# Side-chain swaps in an antibody against topoisomerase II

The target is topoisomerase II from Gammaproteobacteria, possibly a single domain of it: MARIVIDVNLSAFKYKEMYKGTVKNLVAHSRDGRKVQLPLIAFQKFVTHHGLYGSFEVEFDENKKLIGINKIS

The starting binder is an antibody Fv, made of VH and VL: VH: EVQLVQSGAEVKKPGESLKISCKGSGYSFTNYTIAWVRQMPGKGLEWMGMINLILDVERYSPSFQGQVTISADKSITTAYLQWSSLKASDTAMYYCARNDVKSYIPLDYWGQGTLVTVSS VL: DIVMTQTPLSSPVTLGQPASISCRSSQSLDQYSIVRPLSWLQQRPGQPPRLLIYKVSNRFSGVPDRFSGSGAGTDFTLKISRVEAEDVGVYYCMQTSQLPYTFGGGTKVEIK

Backbone model:
């Protein structure tokens, strides 16, 4: 049902800090102003040597379960 | 074909250091993370940690944090597990396995295992 | 840490008959359906583990269709529709919903 767009700007240093720590979730603000928590491991495929950067369309089902993440820029 | 080839069996004494290896071939090494899994004699499987090869960053299970070091050398497509000072309780089979981070398929291919025996 | 509990510990099965292995997680694994982070591994005697099922129900390459997985939330099942001699070994469920990844305690399948 729902799709939101988030912008993620995590430097390589910050991503490594989160990865080495006990962090389980990425905290982001959607463009419509909502604060969301998404699993850090779900974003691993988008990581580069620069870190995790981009705009992502995040899709949820009717039960608020995450069903898709697509990089749109 | 995808292969993870581990270094050979080790017999060590308590207090000695050890570094075992896991060499990947047949795939793009950086599209995957490498995990290490311990199996103590007659016991089940324990996830020790993994290393992300794009950023050269590792994460440990809390039970293994500070007990081992996970590292990699991307130029030779090899991951490592090492101890600075072995204990008799480190006697186990150690496996490496890869995670397909793009397809979300964890531990899809496994190495053959490295038996580490630590005895006084 | 998410605790994975497998039952039974041992499953002696007559050749050609079905086997069913249950896995229960201490927390729901449903939050991320694209990941669906429950896998099943097989470890034959003297061999490394191998992946059988990923994302709850997807058979990995080369896995016979007599193996099937199902479940949701906290309850997951591996079924072998017709046990063959080569299916002897220990089966593990594994969650990868959150770190650290954790395994069930294993279920030994054997021919009686």
């Amino acid at each position: 049902m729902a799709r939101i767009v988030i912008d993620v700007n995590l430097s390589a240093f910050k991503y490594k800090e989160m990865y080495k720590g006990t962090v389980k979730n990425l905290v982001a603000h959607s463009r419509d102003g909502r604060k969301v928590q998404l699993p850090l491991i779900a974003f691993q495929k988008f990581v580069t040597h620069h870190g995790l950067y981009g705009s992502f369309e995040v899709e949820f089902d009717e039960n608020k379960k995450l069903i898709g993440i697509n990089k749109i820029s | 074909e995808v292969q993870l080839v581990q270094s050979g069996a080790e017999v060590k004494k308590p207090g000695e250091s050890l570094k075992i290896s896991c060499k990947g071939s047949g795939y793009s090494f950086t599209n995957y993370t490498i995990a290490w899994v311990r199996q103590m004699p007659g016991k089940g499987l324990e996830w020790m940690g993994m290393i992300n090869l794009i950023l050269d960053v590792e994460r440990y299970s809390p039970s293994f944090q500070g007990q081992v070091t996970i590292s990699a050398d991307k130029s030779i497509t090899t991951a490592y597990l090492q101890w600075s000072s072995l204990k008799a309780s480190d006697t186990a089979m150690y496996y490496c396995a890869r995670n397909d981070v793009k397809s979300y398929i964890p531990l899809d291919y496994w190495g053959q295992g490295t038996l580490v025996t630590v005895s006084s | 840490d998410i605790v994975m509990t497998q039952t039974p510990l041992s499953s002696p099965v007559t050749l050609g008959q079905p086997a069913s292995i249950s896995c229960r997680s201490s927390q729901s694994l449903d939050q991320y359906s694209i990941v669906r982070p429950l896998s099943w591994l097989q470890q034959r005697p003297g061999q490394p583990p191998r992946l059988l099922i990923y994302k709850v129900s997807n058979r990995f390459s080369g896995v016979p269709d007599r193996f099937s997985g199902s479940g949701a939330g906290t309850d997951f099942t591996l079924k072998i529709s017709r046990v063959e001699a080569e299916d002897v070994g220990v089966y593990y469920c594994m969650q990868t919903s959150q770190l650290p990844y954790t395994f069930g305690g294993g279920t030994k399948v054997e021919i009686k």

Numbering runs sequentially along each chain, without an antibody scheme. Binder residues always carry VH or VL; all others are the target's.

At the start, CDR-H2 lies against the helix bearing Tyr15, Lys16, Tyr19 and Lys20, and the loop from Val47 to His49. CDR-H3 meets the helical residues Ala42, Gln44 and Lys45. CDR-L1 touches Pro39 and runs along Leu66 to Gly68, while CDR-L3 reaches Lys24.

All structures and binding changes here are computational predictions, not laboratory observations. Each trial alters the best design so far, called the incumbent, and its swaps are kept only if the variant ranks higher.

## Trial 1: VL Val35Leu

Problem: VL Val35, in CDR-L1, has no stable contact with the target. Is the Val35Leu variant predicted to bind worse than the starting design?

Solution: No, it is better, and becomes the incumbent. Leucine rests against Pro39, Ile41 and Ala42, so its extra length probably brings this nonpolar patch within reach.

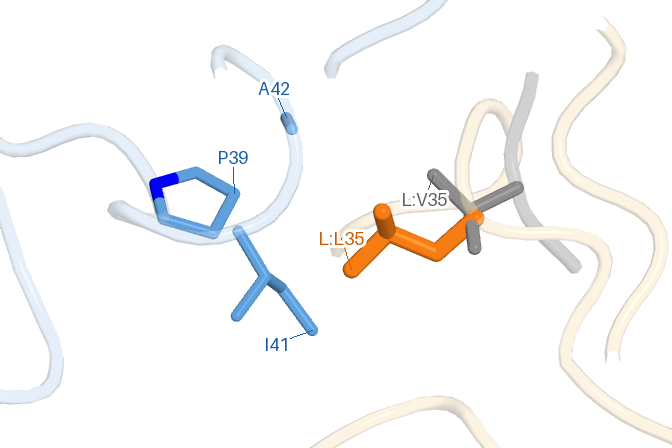
VL Val35Leu beside Pro39, Ile41 and Ala42, with the old side chain gray, the new one orange and target residues blue. Each close-up shows one of several predicted models, with close polar atoms joined by dashes; the text counts only contacts that most of the models share.

## Trial 2: VL Gln31Lys, Ser33Asn and Tyr101Met

Problem: VL Gln31 and VL Ser33 hydrogen-bond to the Leu66 backbone, and VL Tyr101, in CDR-L3, touches Ile41. True or false: with lysine, asparagine and methionine in their places, predicted binding falls below the incumbent's.

Solution: True, it falls. Those hydrogen bonds and the Ile41 contact disappear, and neighboring VL Tyr32 and VL Ile34 also lose contacts. CDR-L1 seems to loosen, though no single swap can be blamed.

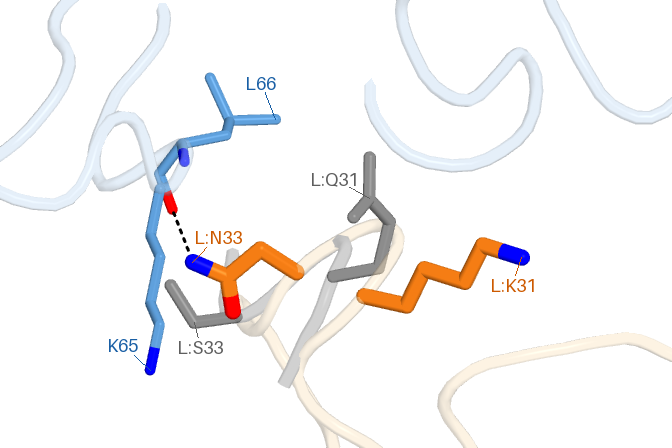
VL Ser33Asn and Gln31Lys near Lys65 and Leu66, with the old binder laid onto the new pose.

## Trial 3: VH Val101Pro

Problem: VH Val101, in CDR-H3, sits against Gln44 and Lys45. Say whether Val101Pro hurts or helps predicted binding.

Solution: It hurts. Proline touches Gln44 and forms a backbone hydrogen bond to it, but lets go of Lys45. Contacts also drop out in CDR-H2 and CDR-L1, suggesting that the rigid ring shifts how this particular design sits.

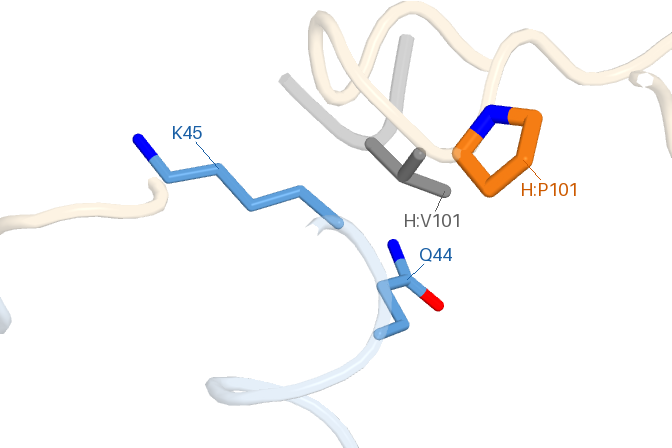
VH Val101Pro with Gln44 and Lys45.

## Trial 4: VL Ser33Pro

Problem: VL Ser33 bonds to the Leu66 backbone through both its own backbone and its hydroxyl. Is the Ser33Pro variant expected to bind worse than the incumbent?

Solution: No, it is about equivalent, and the incumbent stays. Proline gives up those bonds but lies against Lys65, Leu66 and Ile67, while VL Gln31 gains a hydrogen bond to Lys65. Gains and losses apparently cancel.

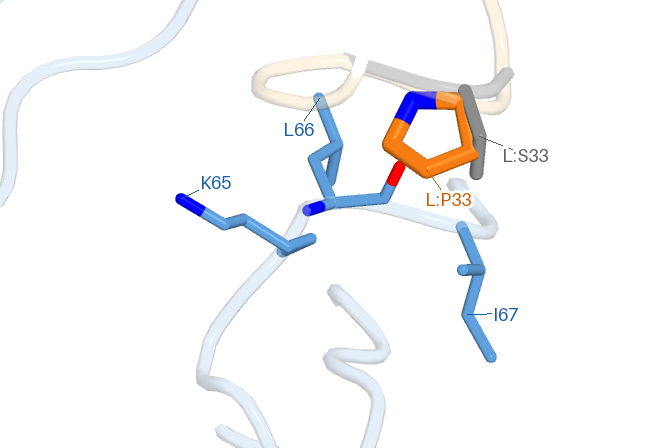
VL Ser33Pro alongside Lys65, Leu66 and Ile67.

## Trial 5: VL Tyr32Asp

Problem: VL Tyr32, in CDR-L1, leans on Pro39 and Leu66. True or false: with Tyr32Asp, the modelled binder no longer binds as well as the incumbent.

Solution: True, it is predicted to bind less well. Aspartate keeps only Leu66; VL Leu35 also loses Pro39, and VL Ile34 its backbone bond to Leu66. A short, charged group is probably a poor substitute for a ring on this nonpolar surface.

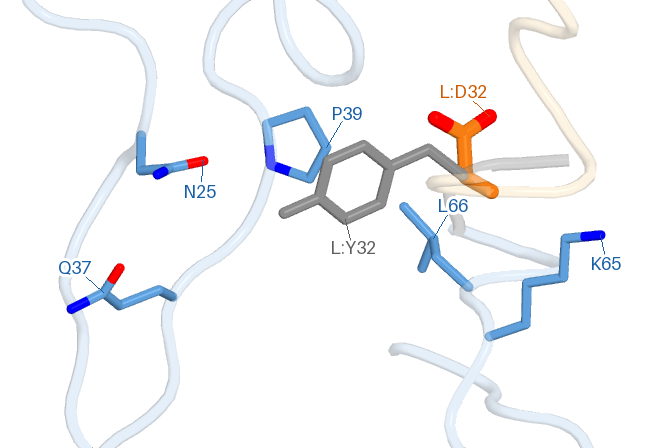
VL Tyr32Asp with Asn25, Pro39, Lys65 and Leu66.

## Trial 6: VL Leu35Ile

Problem: VL Leu35 covers Pro39, Ile41 and Ala42. Say whether Leu35Ile hurts or helps computed binding.

Solution: It hurts. Isoleucine retains Pro39 and Ile41 but misses Ala42. Like the original valine, it branches next to the backbone, so leucine's more distant branch seems to suit this patch better.

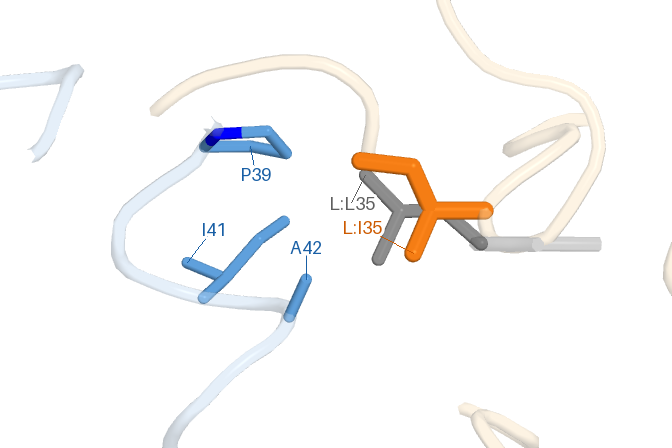
VL Leu35Ile beside Pro39, Ile41 and Ala42.

## Trial 7: VH Asn52Phe, VL Ser33Pro and VL Thr96Ser

Problem: VH Asn52, in CDR-H2, touches Tyr19; VL Ser33 bonds to Leu66; VL Thr96, in CDR-L3, has no lasting target contact. With phenylalanine, proline and serine respectively, is predicted binding worse than the incumbent's?

Solution: No, it is better, and all three swaps carry forward. Phenylalanine nestles among Tyr15, Tyr19, Gln44 and Val47, proline meets Lys65 and Ile67, and serine stays off the target. VH Thr33 gains a hydrogen bond to Gln44, while VL Leu35 loses Pro39. Burying the aromatic ring is a plausible benefit, but this trial cannot apportion credit.

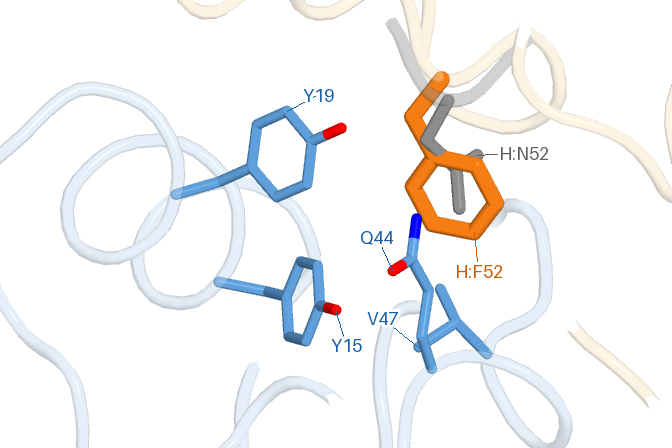
VH Asn52Phe among Tyr15, Tyr19, Gln44 and Val47.

## Trial 8: VH Leu55Thr

Problem: VH Leu55, in CDR-H2, fits among Tyr15, Lys16, Val47 and His49. True or false: with Leu55Thr, expected binding falls short of the incumbent's.

Solution: True, and by a wide margin. The variant cannot be placed reliably on the target, so its contacts are unknown. Threonine is shorter and more polar, and may fail to fill the space between helix and loop.

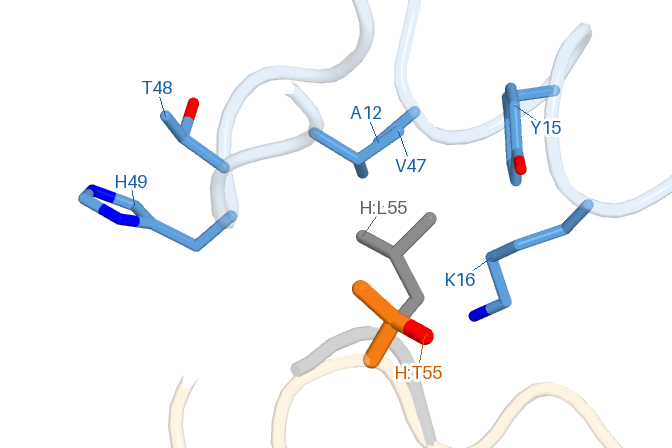
VH Leu55Thr laid onto the earlier design's pose, near Tyr15, Lys16, Val47 and His49.

## Trial 9: VH Phe52Asp, VL Ile34Leu and VL Tyr101Trp

Problem: VH Phe52 contacts Tyr15, Tyr19, Gln44 and Val47; VL Ile34 lines Leu66 to Ile69; VL Tyr101 grazes Ile41. Say whether swapping in aspartate, leucine and tryptophan, respectively, hurts or helps predicted binding.

Solution: It hurts. Aspartate hydrogen-bonds to Gln44 but loses the ring's packing, leucine reproduces isoleucine's contacts, and tryptophan finds no stable partner. The lost packing may explain the drop, although the swaps are not tested separately.

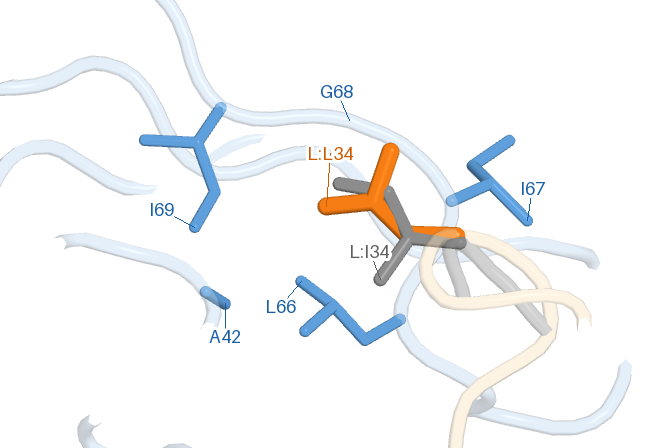
VL Ile34Leu with Leu66, Ile67, Gly68 and Ile69.

## Trial 10: VH Val101Pro

Problem: VH Val101 still touches Gln44 and Lys45, now in an incumbent carrying the swaps of trial 7. Is the Val101Pro variant predicted to bind worse?

Solution: No, it is roughly equivalent, and valine stays. Proline again keeps Gln44 and loses Lys45, but contacts elsewhere survive. The penalty in trial 3 may therefore have come from those wider losses: a swap's effect can depend on its background.

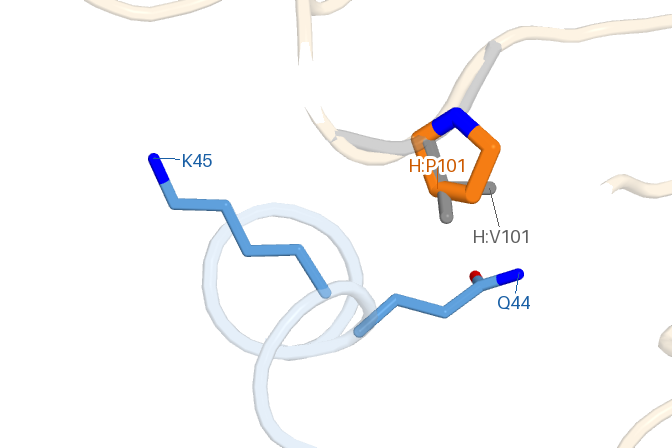
VH Val101Pro next to Gln44 and Lys45.

## Trial 11: VH Val57Tyr

Problem: VH Val57, in CDR-H2, rests on Lys16, Tyr19 and Lys20. True or false: with Val57Tyr, computed binding no longer matches the incumbent's.

Solution: True, it is far worse. Tyrosine keeps those partners and adds a hydrogen bond to the Lys20 backbone. However, VH Phe52 loses Tyr15 and Tyr19, and VH Thr33 its bond to Gln44. The bulky ring probably pries its neighbors away from the target.

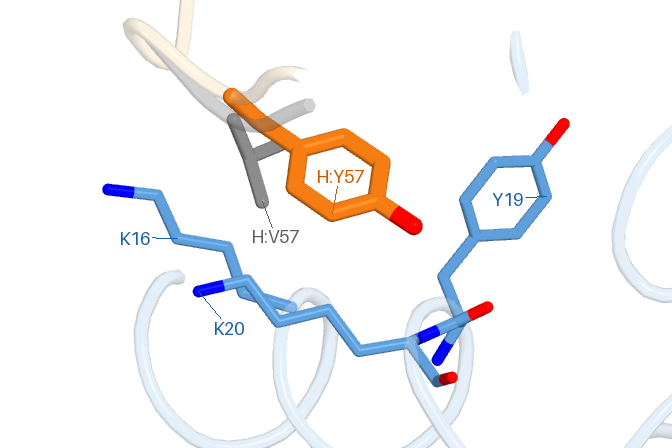
VH Val57Tyr against Lys16, Tyr19 and Lys20.

## Trial 12: VH Val57Asp

Problem: The same VH Val57 touches positively charged Lys16 and Lys20 as well as Tyr19. Say whether Val57Asp hurts or helps modelled binding.

Solution: It hurts. Aspartate touches only Lys16 and forms no salt bridge, and VH Phe52 again loses Tyr15 and Tyr19. Together with trial 11, this suggests that a compact, nonpolar side chain here keeps the nearby ring seated.

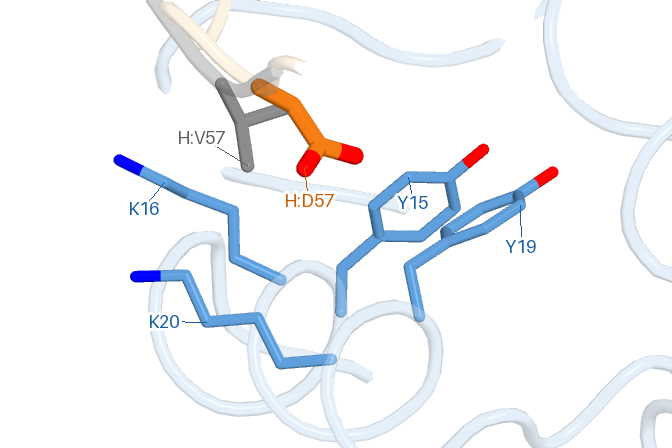
VH Val57Asp with Tyr15, Lys16, Tyr19 and Lys20.

## Trial 13: VL Ser97Leu

Problem: VL Ser97, in CDR-L3, makes no persistent target contact. Is the Ser97Leu variant predicted to bind worse than the incumbent?

Solution: No, it is better, and takes over as incumbent. Leucine also stays off the target. Elsewhere, VL Asp30 gains a backbone hydrogen bond to Lys65, and VH Thr33 loses its bond to Gln44. These contacts do not clearly explain the gain.

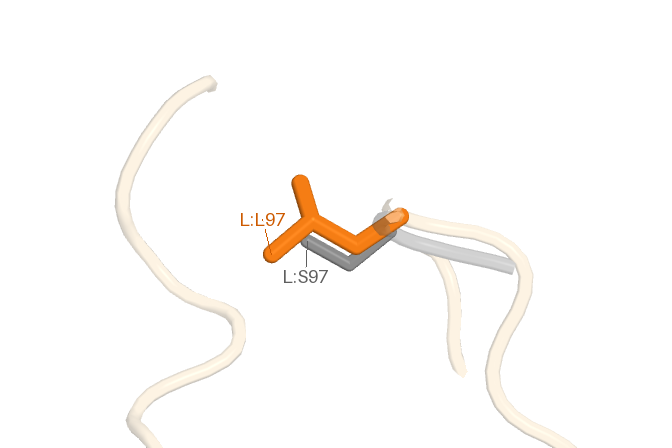
VL Ser97Leu, with no target residue close enough to draw.

## Trial 14: VH Leu55Tyr, VH Tyr104Lys and VL Asp30Tyr

Problem: VH Leu55 sits among Tyr15, Lys16, Val47 and His49. VH Tyr104, in CDR-H3, lies on Ala42 and Lys45 and bonds to the Ala42 backbone; VL Asp30, in CDR-L1, bonds to Lys65. True or false: with tyrosine, lysine and tyrosine respectively, predicted binding trails the incumbent's.

Solution: True, by a long way, and no trustworthy pose emerges. Crowding at VH position 55 or repulsion between VH Lys104 and the target's Lys45 could contribute, but neither is isolated.

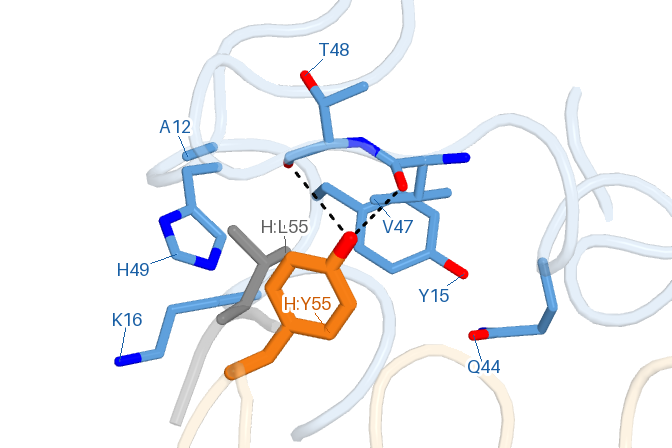
VH Leu55Tyr near Tyr15, Lys16, Val47 and His49.

## Trial 15: VH Thr33Asp

Problem: VH Thr33, in CDR-H1, now only brushes Tyr19 and Gln44. Say whether Thr33Asp hurts or helps expected binding.

Solution: It helps, and the swap is kept. Aspartate hydrogen-bonds to Gln44, whose amide is a good donor for a carboxylate. That bond seems to outweigh the loss of the salt bridge between VH Glu58 and the target's Lys20.

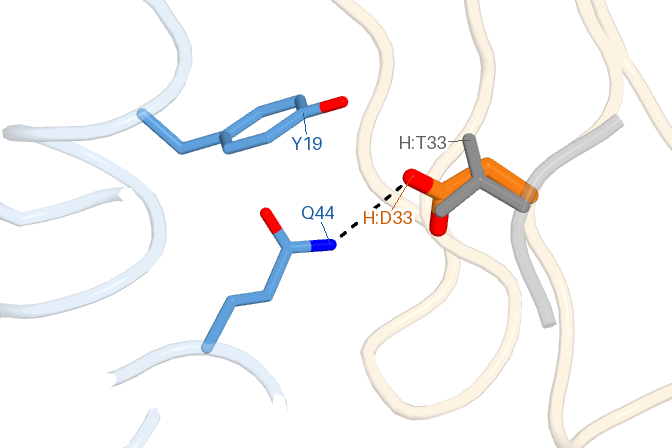
VH Thr33Asp beside Tyr19 and Gln44.

## Trial 16: VL Pro33Trp

Problem: VL Pro33 lies against Lys65 and Ile67. Is the Pro33Trp variant computed to bind worse than the incumbent?

Solution: Yes, it is worse. Tryptophan keeps both partners and restores a backbone bond to Leu66, but VH Val101 and VH Lys102 lose touch with Lys45. Accommodating the large ring may shift the binder at the expense of CDR-H3.

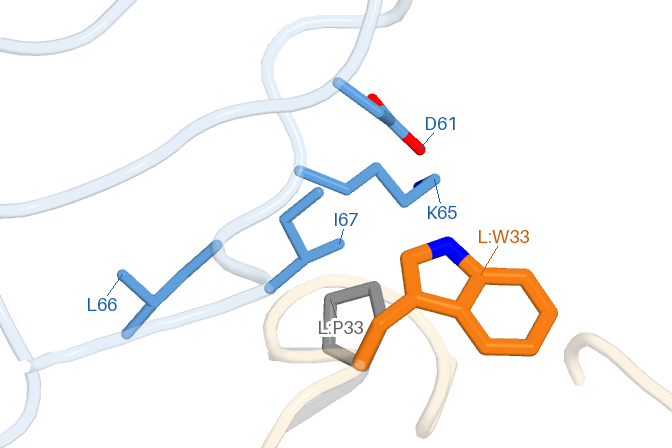
VL Pro33Trp with Asp61, Lys65, Leu66 and Ile67.

## Trial 17: VH Arg59Lys

Problem: VH Arg59, in CDR-H2, lies along Tyr19 and Lys20 and bonds to the backbones of Tyr19 and Gly21. True or false: with Arg59Lys, predicted binding is weaker than the incumbent's.

Solution: False; it is about the same, and arginine stays. Lysine packs similarly and bonds to the backbones of Lys20 and Gly21. Either long, positive side chain appears to suit the carbonyls at this helix end.

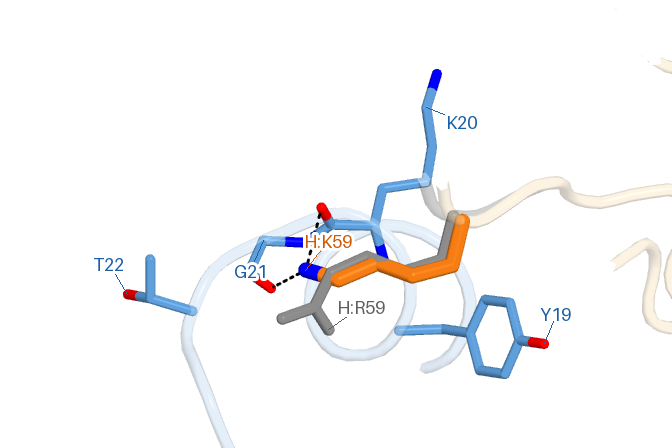
VH Arg59Lys near Tyr19, Lys20, Gly21 and Thr22.

## Trial 18: VH Ile54Leu, VH Leu55Phe and VL Pro33Ser

Problem: VH Ile54 touches Val47 and Thr48; VH Leu55 contacts Tyr15, Lys16, Val47 and His49; VL Pro33 meets Lys65 and Ile67. Say whether leucine, phenylalanine and serine, respectively, hurt or help modelled binding.

Solution: They hurt greatly. Leucine adds His49, phenylalanine adds Ala12 and Thr48, and serine trades packing for a backbone bond to Leu66. Yet VH position 55 loses its backbone bond to Lys16, VH Arg59 its bond to Tyr19, and VH Val101 its contact with Lys45. CDR-H2 may be overfilled, though the cause cannot be pinned on one swap.

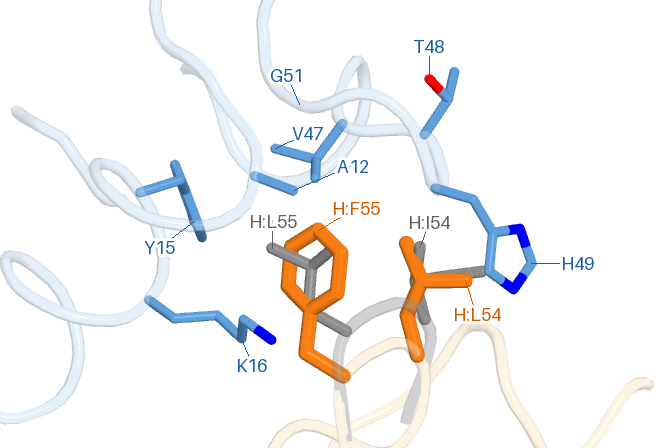
VH Leu55Phe and Ile54Leu among Ala12, Tyr15, Lys16, Val47, Thr48 and His49.

## The best design and what the target wants

The best design comes from trial 15 and is predicted to bind far better than the start. It carries Thr33Asp and Asn52Phe in VH, and Ser33Pro, Val35Leu, Thr96Ser and Ser97Leu in VL, and its interface is modelled with confidence.

Its sequence is: VH: EVQLVQSGAEVKKPGESLKISCKGSGYSFTNYDIAWVRQMPGKGLEWMGMIFLILDVERYSPSFQGQVTISADKSITTAYLQWSSLKASDTAMYYCARNDVKSYIPLDYWGQGTLVTVSS VL: DIVMTQTPLSSPVTLGQPASISCRSSQSLDQYPILRPLSWLQQRPGQPPRLLIYKVSNRFSGVPDRFSGSGAGTDFTLKISRVEAEDVGVYYCMQSLQLPYTFGGGTKVEIK

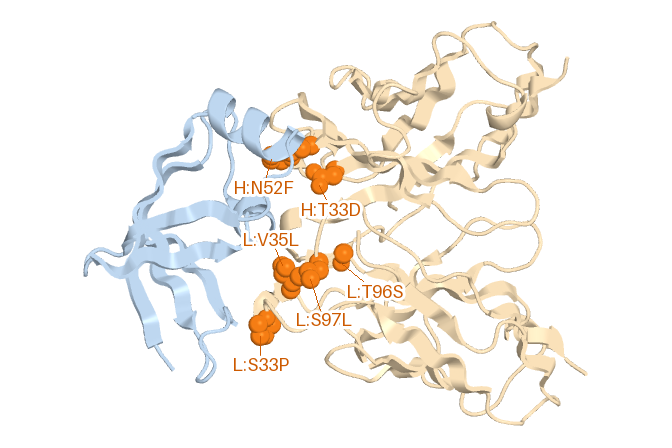
The final complex, with the target pale blue, the binder pale orange and side chains that differ from the start as orange spheres.

The predictions favor closely fitted nonpolar side chains around Tyr15, Tyr19 and Val47: leucine at VH 55 and compact valine at VH 57, alongside VH Ile54 and the ring of VH Phe52. Around this core, they favor aspartate at VH 33 to meet Gln44, and arginine or lysine at VH 59 for the backbone near Gly21. VH Val101, VH Lys102 and VH Tyr104 cover the helix from Ala42 to Lys45.

In VL, they favor tyrosine at 32 against Pro39 and leucine at 35 reaching Ala42, with VL Ile34 lying along Leu66 to Ile69. Proline or serine can serve at VL 33, and leucine at VL 97 helps for reasons that remain unclear.

The predictions argue against threonine at VH 55, tyrosine or aspartate at VH 57, aspartate at VL 32, tryptophan at VL 33, and valine or isoleucine at VL 35. Aromatic rings at VH 55 are also suspect, though tested only in combination. An added contact appears to be worth little if it unseats others.